# Nanobody mutations against a PepSY domain-containing protein

The target is a PepSY domain-containing protein from a mine drainage metagenome, and the sequence may cover just one domain.

Target sequence: MRIRHIVIAISLVTLSTPLLARTFNCTNLDKAHWLPAGEMQNKLVQQGYQVISLNPDNTCYKAVLKTRNGQKFEGIYDPVEGHPLRRQSM

The binder is a nanobody with this starting sequence: QVQLVESGGGLVQPGGSLRLSCAASGSTFRIVRMGWYRQAPGKQRELVAHIYSSGTLVYADSVKGRFTISRDNAKNTVYLQMNSLKPEDTAVYYCNELGVFEAESGDGDLEAEDSWGQGTQVTVSS

Predicted starting complex, target first:
Amino acid sequence: MRIRHIVIAISLVTLSTPLLARTFNCTNLDKAHWLPAGEMQNKLVQQGYQVISLNPDNTCYKAVLKTRNGQKFEGIYDPVEGHPLRRQSM
Amino acid sequence: QVQLVESGGGLVQPGGSLRLSCAASGSTFRIVRMGWYRQAPGKQRELVAHIYSSGTLVYADSVKGRFTISRDNAKNTVYLQMNSLKPEDTAVYYCNELGVFEAESGDGDLEAEDSWGQGTQVTVSS
């Protein structure tokens, strides 16, 4: 629900409480154990994706990818071996 | 869903050894990794070791050279051989599986889930 209107509801905050978006803890190992970002990107390209962005995000890689059909999705990847842990259409 | 059952914990003297086992049962579409975590009283749970489906092994620095994780694919069982045990290794050891339970074909949504055993106590005491 989007609330926007004249009377500024100075509601506290965002009601966008992400109760469900669990904070993923992809790995407890530091970045020395991660696939280098270039290798992670190559892996995704070889799987047929266009990589729109790929960045570290806490203990994960976070990617925005596009399929050959133009569909975009956001993925959370284990940075040690590059397996998808979450994938959600955008 | 997956059930994980640990065994092999117990009381041992410093310098001793124990072998933990974790048998997994249930259906997982793809196992990303399995491993062992431990938690001492009053402390946060910490990683001990992972074994990835590819065979890649990962160890916490505090256990390298003393602990060895391995897997028997035929039995869907993961082991932790713990040698040269120290009092600071005293903890409840938990088996963990990170797995995907939906079919991954295509580009549909997915979310991996952690599964945890009940834990097995390891006590290293003189």

The site on the target centres on a loop from F24 to L29 and a stretch of strands and loop from I76 to S89. Numbering is sequential along each chain, with no antibody scheme. All structures, and all judgments of whether binding rises or falls, are computed rather than measured.

Mutations always belong to the binder. Each variant is built on and compared with the baseline, the best design so far.

## H50I and A112F

Is the H50I, A112F variant likely to gain or lose affinity?

It is predicted to gain a great deal, and becomes the baseline. In CDR2, I50 packs against target L29, where histidine had no lasting contact. In CDR3, F112 gives up alanine's backbone hydrogen bond to target L85 but lies against F24, L85 and R86. The pose shifts: binder Y37 gains a hydrogen bond to target N28, while binder G106 and D107 lose theirs. Added hydrophobic burial plausibly helps, though neither mutation can be credited alone.

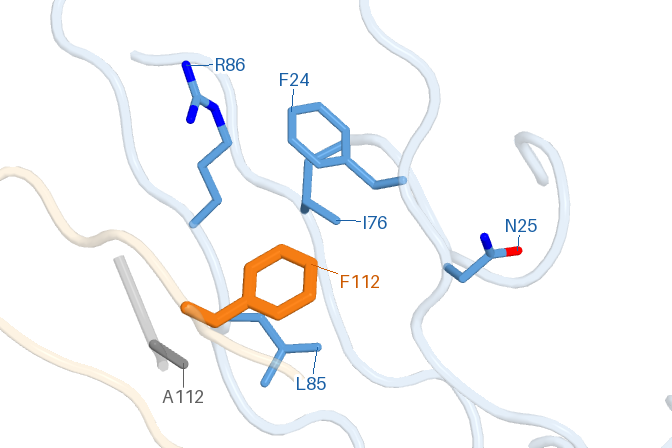
A112F near target F24, L85 and R86, with the old side chain gray, the new one orange and target residues blue. In every panel, a dashed line is a polar contact in that particular model; the text goes by what most predictions agree on, which may be fewer bonds.

## T56S and V58K

Would T56S with V58K bind less well than the baseline?

Yes, far less well in the model. CDR2 position 56 still hydrogen-bonds to target E81, and position 58 still meets target L29, so the contacts do not explain the drop. Lysine's charge may sit poorly beside leucine.

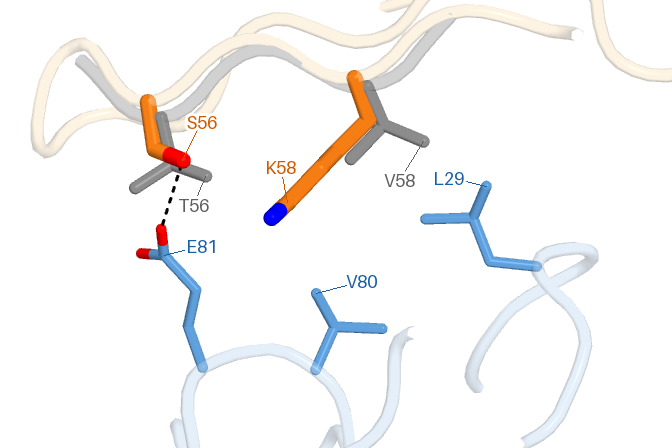
V58K and T56S near target L29, V80 and E81, with the old binder laid onto the new pose.

## Y52W and L110H

Do Y52W and L110H reduce binding?

Yes, predicted binding falls sharply, and no reliable pose emerges. In the baseline, CDR2's Y52 rests on target V80 and E81, while CDR3's L110 lies against target R86 and R87 and pairs with the R87 backbone. Tryptophan may be too bulky, or histidine too polar.

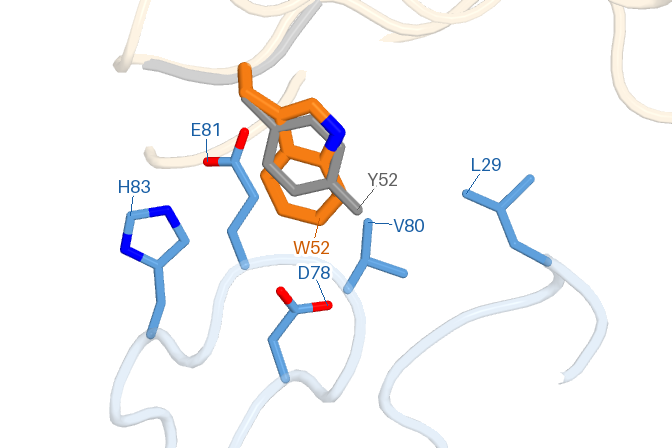
Y52W near target D78, V80 and E81, overlaid on the baseline pose.

## V32S and S54H

Are V32S and S54H likely to hurt the interaction?

Yes, they are expected to hurt it badly, leaving the binding position uncertain. CDR1's V32 normally contacts target H83 and L85, and CDR2's S54 hydrogen-bonds to target E81. Serine offers less nonpolar surface than valine, and histidine may not fit where a small hydroxyl does.

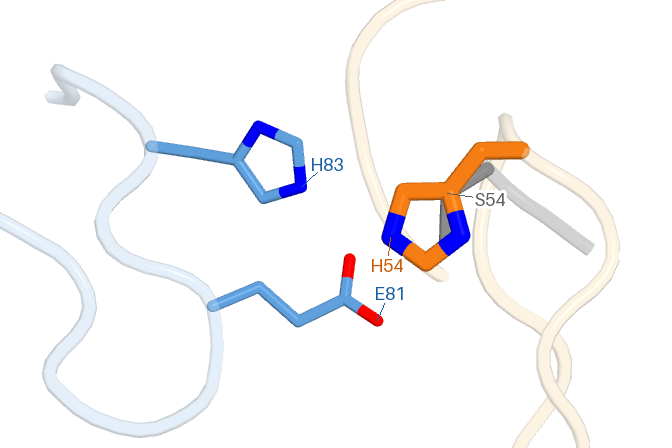
S54H near target E81 and H83, overlaid on the baseline pose.

## G108Y and L110I

Is affinity likely to rise or fall with G108Y and L110I?

It is predicted to fall steeply. In CDR3, Y108 lies on target R86 and Q88, whereas glycine only grazed R87. I110 keeps leucine's contacts and adds target P84 and L85. Binder F112 gains a backbone bond to target L85, but binder I50 leaves target L29. The added contacts do not explain the result; the loop may need glycine's flexibility.

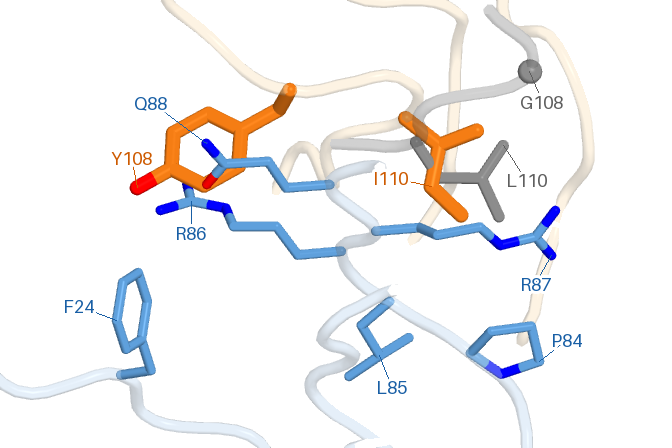
L110I and G108Y beside target residues P84 to Q88.

## L110E and F112A

Would the L110E, F112A variant bind more weakly than the baseline?

Yes, much more weakly, by prediction. E110 keeps the backbone pairing with target R87 but loses leucine's packing, and forms no salt bridge with the nearby arginines. A112 touches target F24 and L85 and restores the L85 backbone bond, but loses R86. Backbone bonds apparently cannot make up for lost nonpolar surface.

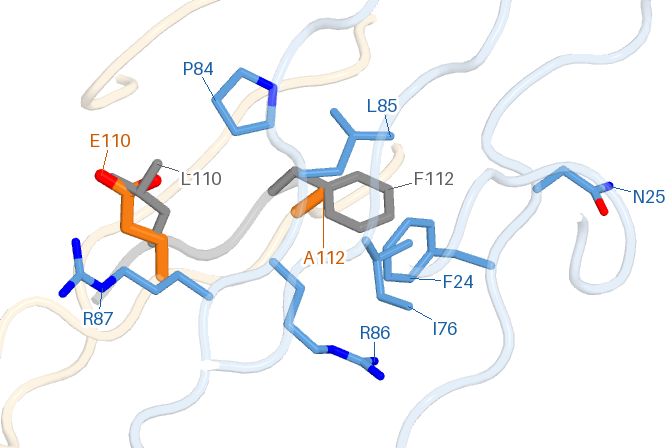
F112A and L110E near target F24, L85, R86 and R87.

## R33Y and S53I

Do R33Y and S53I weaken binding?

No, they increase predicted binding, and both join the baseline. CDR1's Y33 hydrogen-bonds to the target C26 backbone, as arginine did. CDR2's I53 settles against target H83, which serine only brushed, and binder F112 now reaches target I76. Closer packing with the hydrogen bond preserved may account for the pair's gain.

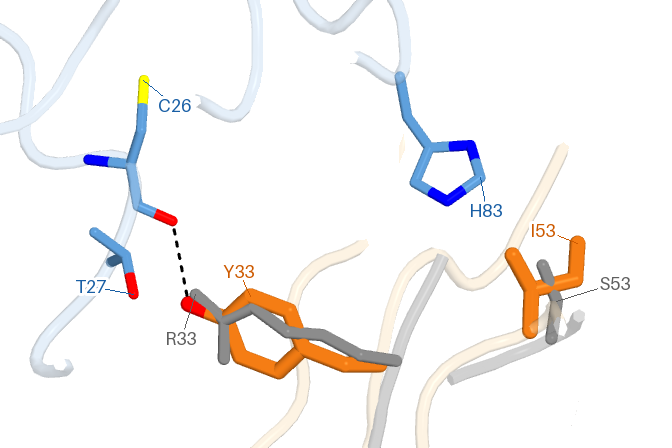
R33Y and S53I near target C26, T27 and H83.

## L98Y and L110V

Could L98Y and L110V harm the interaction?

Yes, the expected harm is large, and the model finds no convincing pose. CDR3's L98 packs against target L85 in the baseline, and tyrosine may crowd that spot. Valine at 110 is shorter than leucine and may cover target R86 and R87 less well.

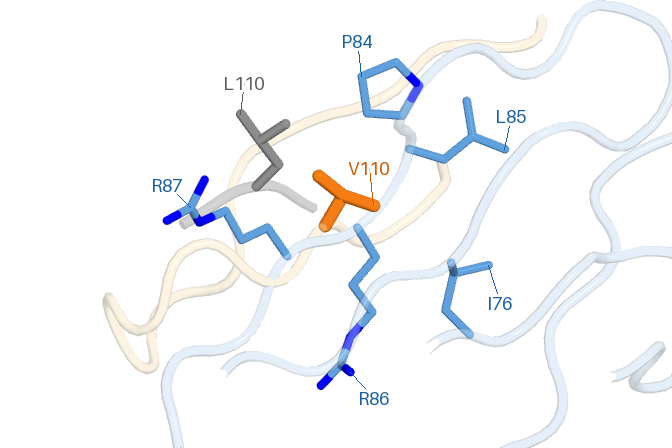
L110V near target L85, R86 and R87, overlaid on the baseline pose.

## I53S, E104F and L110E

Should I53S, E104F and L110E together gain or lose affinity?

They are predicted to lose a lot, with no dependable pose. Serine removes the bulk that meets target H83, and glutamate replaces the leucine lying on target R86 and R87. Either could matter. CDR3's E104 has no persistent target contact, so its part is unclear.

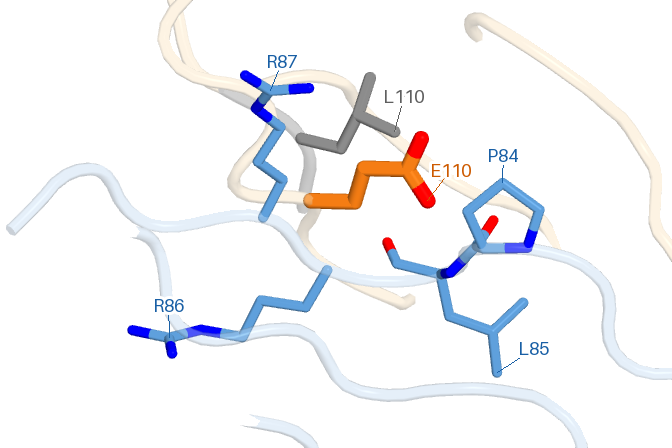
L110E near target P84 to R87, overlaid on the baseline pose.

## S105E, L110E and F112A

Would S105E, L110E and F112A bind less well than the baseline?

Yes, computed binding is far weaker. CDR3 position 105 has no stable target contact before or after. E110 again retains only its backbone pairing, while A112 regains the backbone bond to target L85 but loses C26, I76 and R86. Binder I53 also leaves target H83. Lost packing is again the likely cause.

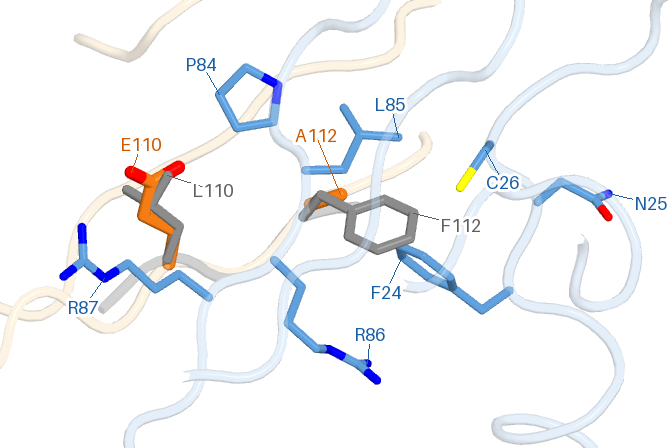
F112A and L110E near target F24, C26 and L85 to R87.

## T28I and V32R

Do T28I and V32R reduce binding?

Yes, greatly in the prediction, and no pose is trustworthy. In CDR1, T28 has no lasting target contact, whereas V32 sits against target H83 and L85. A long, charged arginine probably suits that spot poorly. Both polar replacements for V32 fare badly, though each comes with another mutation.

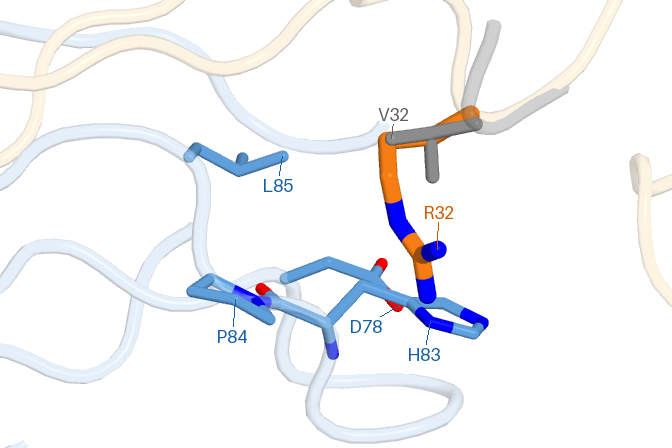
V32R near target D78, H83 and L85, overlaid on the baseline pose.

## Y33L, D109Q and L110W

Are Y33L, D109Q and L110W likely to hurt the interaction?

Yes, a severe loss is predicted, and the pose is unresolved. Leucine's side chain cannot make Y33's hydrogen bond to target C26. CDR3's D109 normally lies on target R87 and Q88 and hydrogen-bonds to the backbone and side chain of S89, a fit that longer, neutral glutamine may spoil. Tryptophan may also overfill position 110.

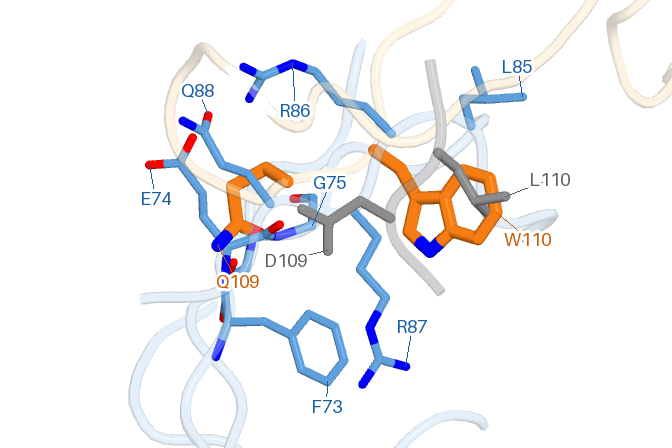
D109Q and L110W near target L85 to Q88, overlaid on the baseline pose.

## S54D and L98F

Is the S54D, L98F variant likely to gain or lose affinity?

It is expected to lose heavily, and cannot be placed with confidence. Aspartate would put a negative charge beside target E81, serine's hydrogen-bond partner, inviting repulsion. Phenylalanine at 98, like tyrosine earlier, may be too large beside target L85.

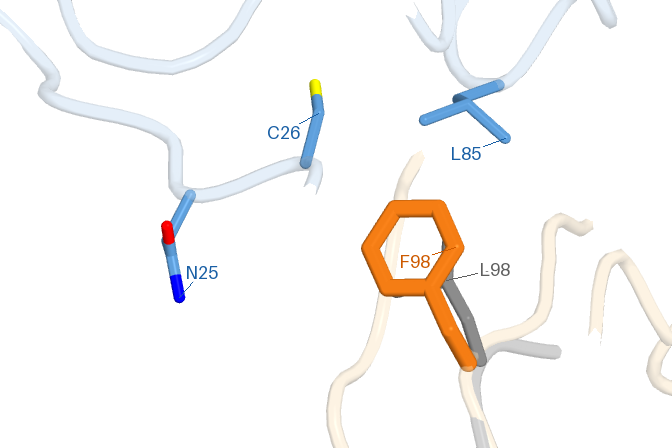
L98F near target N25, C26 and L85, overlaid on the baseline pose.

## I31Y, L110I and F112A

Would I31Y, L110I and F112A bind less tightly than the baseline?

Yes, predicted binding is weaker. CDR1 position 31 makes no steady contact either way. I110 adds packing on target P84 and L85, but A112, despite its backbone bond to L85, gives up target C26, I76 and R86. Binder I53 loses target H83 too. The missing aromatic ring plausibly outweighs the added contacts.

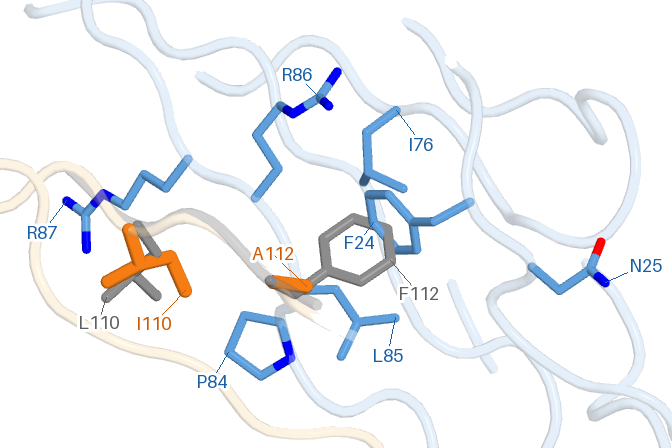
L110I and F112A near target F24, I76 and P84 to R87.

## R30G and I50F

Do R30G and I50F lower binding?

Yes, the computed drop is large. CDR1's R30 only skims target P84, and glycine loses that touch. F50 fails to keep isoleucine's packing against target L29. With histidine also making no lasting contact here, position 50 seems to suit an aliphatic side chain better than a ring.

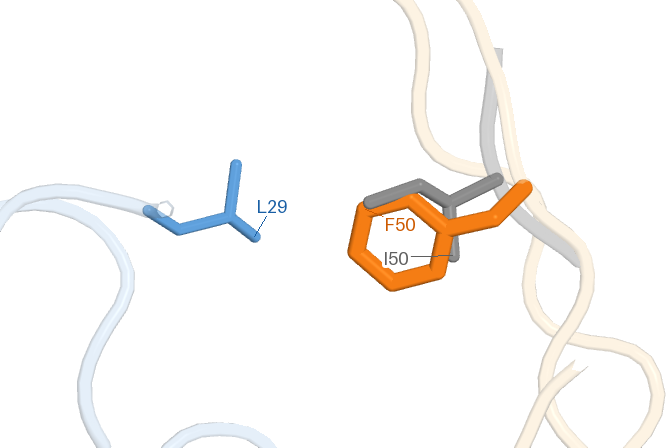
I50F beside target L29.

## Y33M, D109E and F112G

Could Y33M, D109E and F112G damage the interaction?

Yes, the model predicts major damage and gives no credible pose. Methionine lacks Y33's hydrogen-bond donor for target C26. Glutamate keeps D109's charge but may overreach target S89. Glycine removes the ring that lies among target F24, I76 and L85. Their separate effects are unknown.

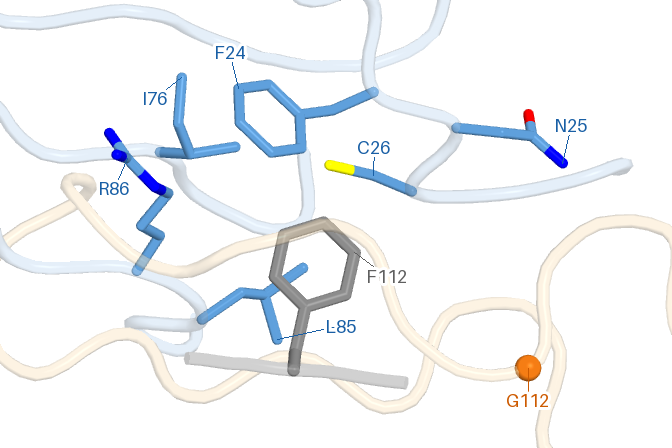
F112G near target F24, I76 and L85, overlaid on the baseline pose.

## V58I, L110I and D114S

Is affinity likely to rise or fall with V58I, L110I and D114S?

It is predicted to rise, and all three are kept. I110 preserves leucine's contacts and extends to target P84 and L85, while binder L98 gains target C26. I58 only lightly touches target L29, H33 and V80, where valine packed on L29. CDR3 position 114 has no steady contact before or after. Broader packing at 110 may help, but L110I also appears in two weaker variants and is never tested alone.

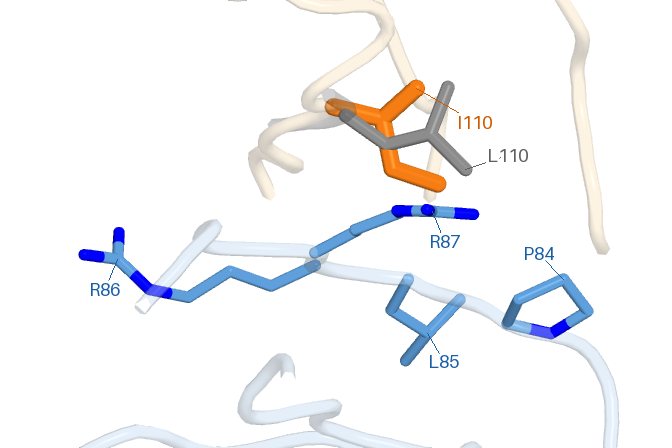
L110I beside target P84, L85, R86 and R87.

## What this target wants from a binder

The best design carries R33Y, H50I, S53I, V58I, L110I, A112F and D114S. It has a confidently modelled interface and far better predicted binding than the start.

Final sequence: QVQLVESGGGLVQPGGSLRLSCAASGSTFRIVYMGWYRQAPGKQRELVAIIYISGTLIYADSVKGRFTISRDNAKNTVYLQMNSLKPEDTAVYYCNELGVFEAESGDGDIEFESSWGQGTQVTVSS

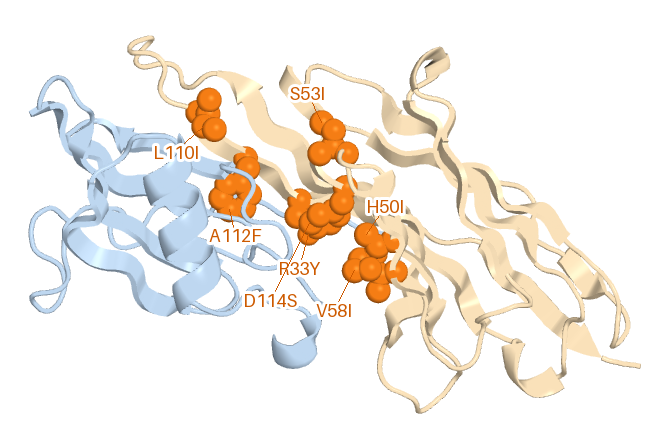
The final complex, with the target pale blue, the binder pale orange and side chains that differ from the start as orange spheres.

The predictions favor nonpolar cover around target L85, supplied by binder V32, L98, V100, I110 and F112. Position 112 does best with an aromatic ring reaching target F24 and I76. Position 110 suits isoleucine or leucine, with its backbone paired to target R87. Isoleucines at binder 50 and 53 cover target L29 and H83, and binder Y52 rests on target V80 and E81.

The favored polar contacts join binder Y33 to the target C26 backbone, the small hydroxyls of binder S54 and T56 to target E81, and binder D109 to target S89.

The predictions argue against shrinking binder 112, putting rings at 50, 98 or 108, placing polar or charged side chains at 32, 58 or 110, and adding bulk or negative charge at 54. Since every variant combines mutations, these single-position preferences remain inferences.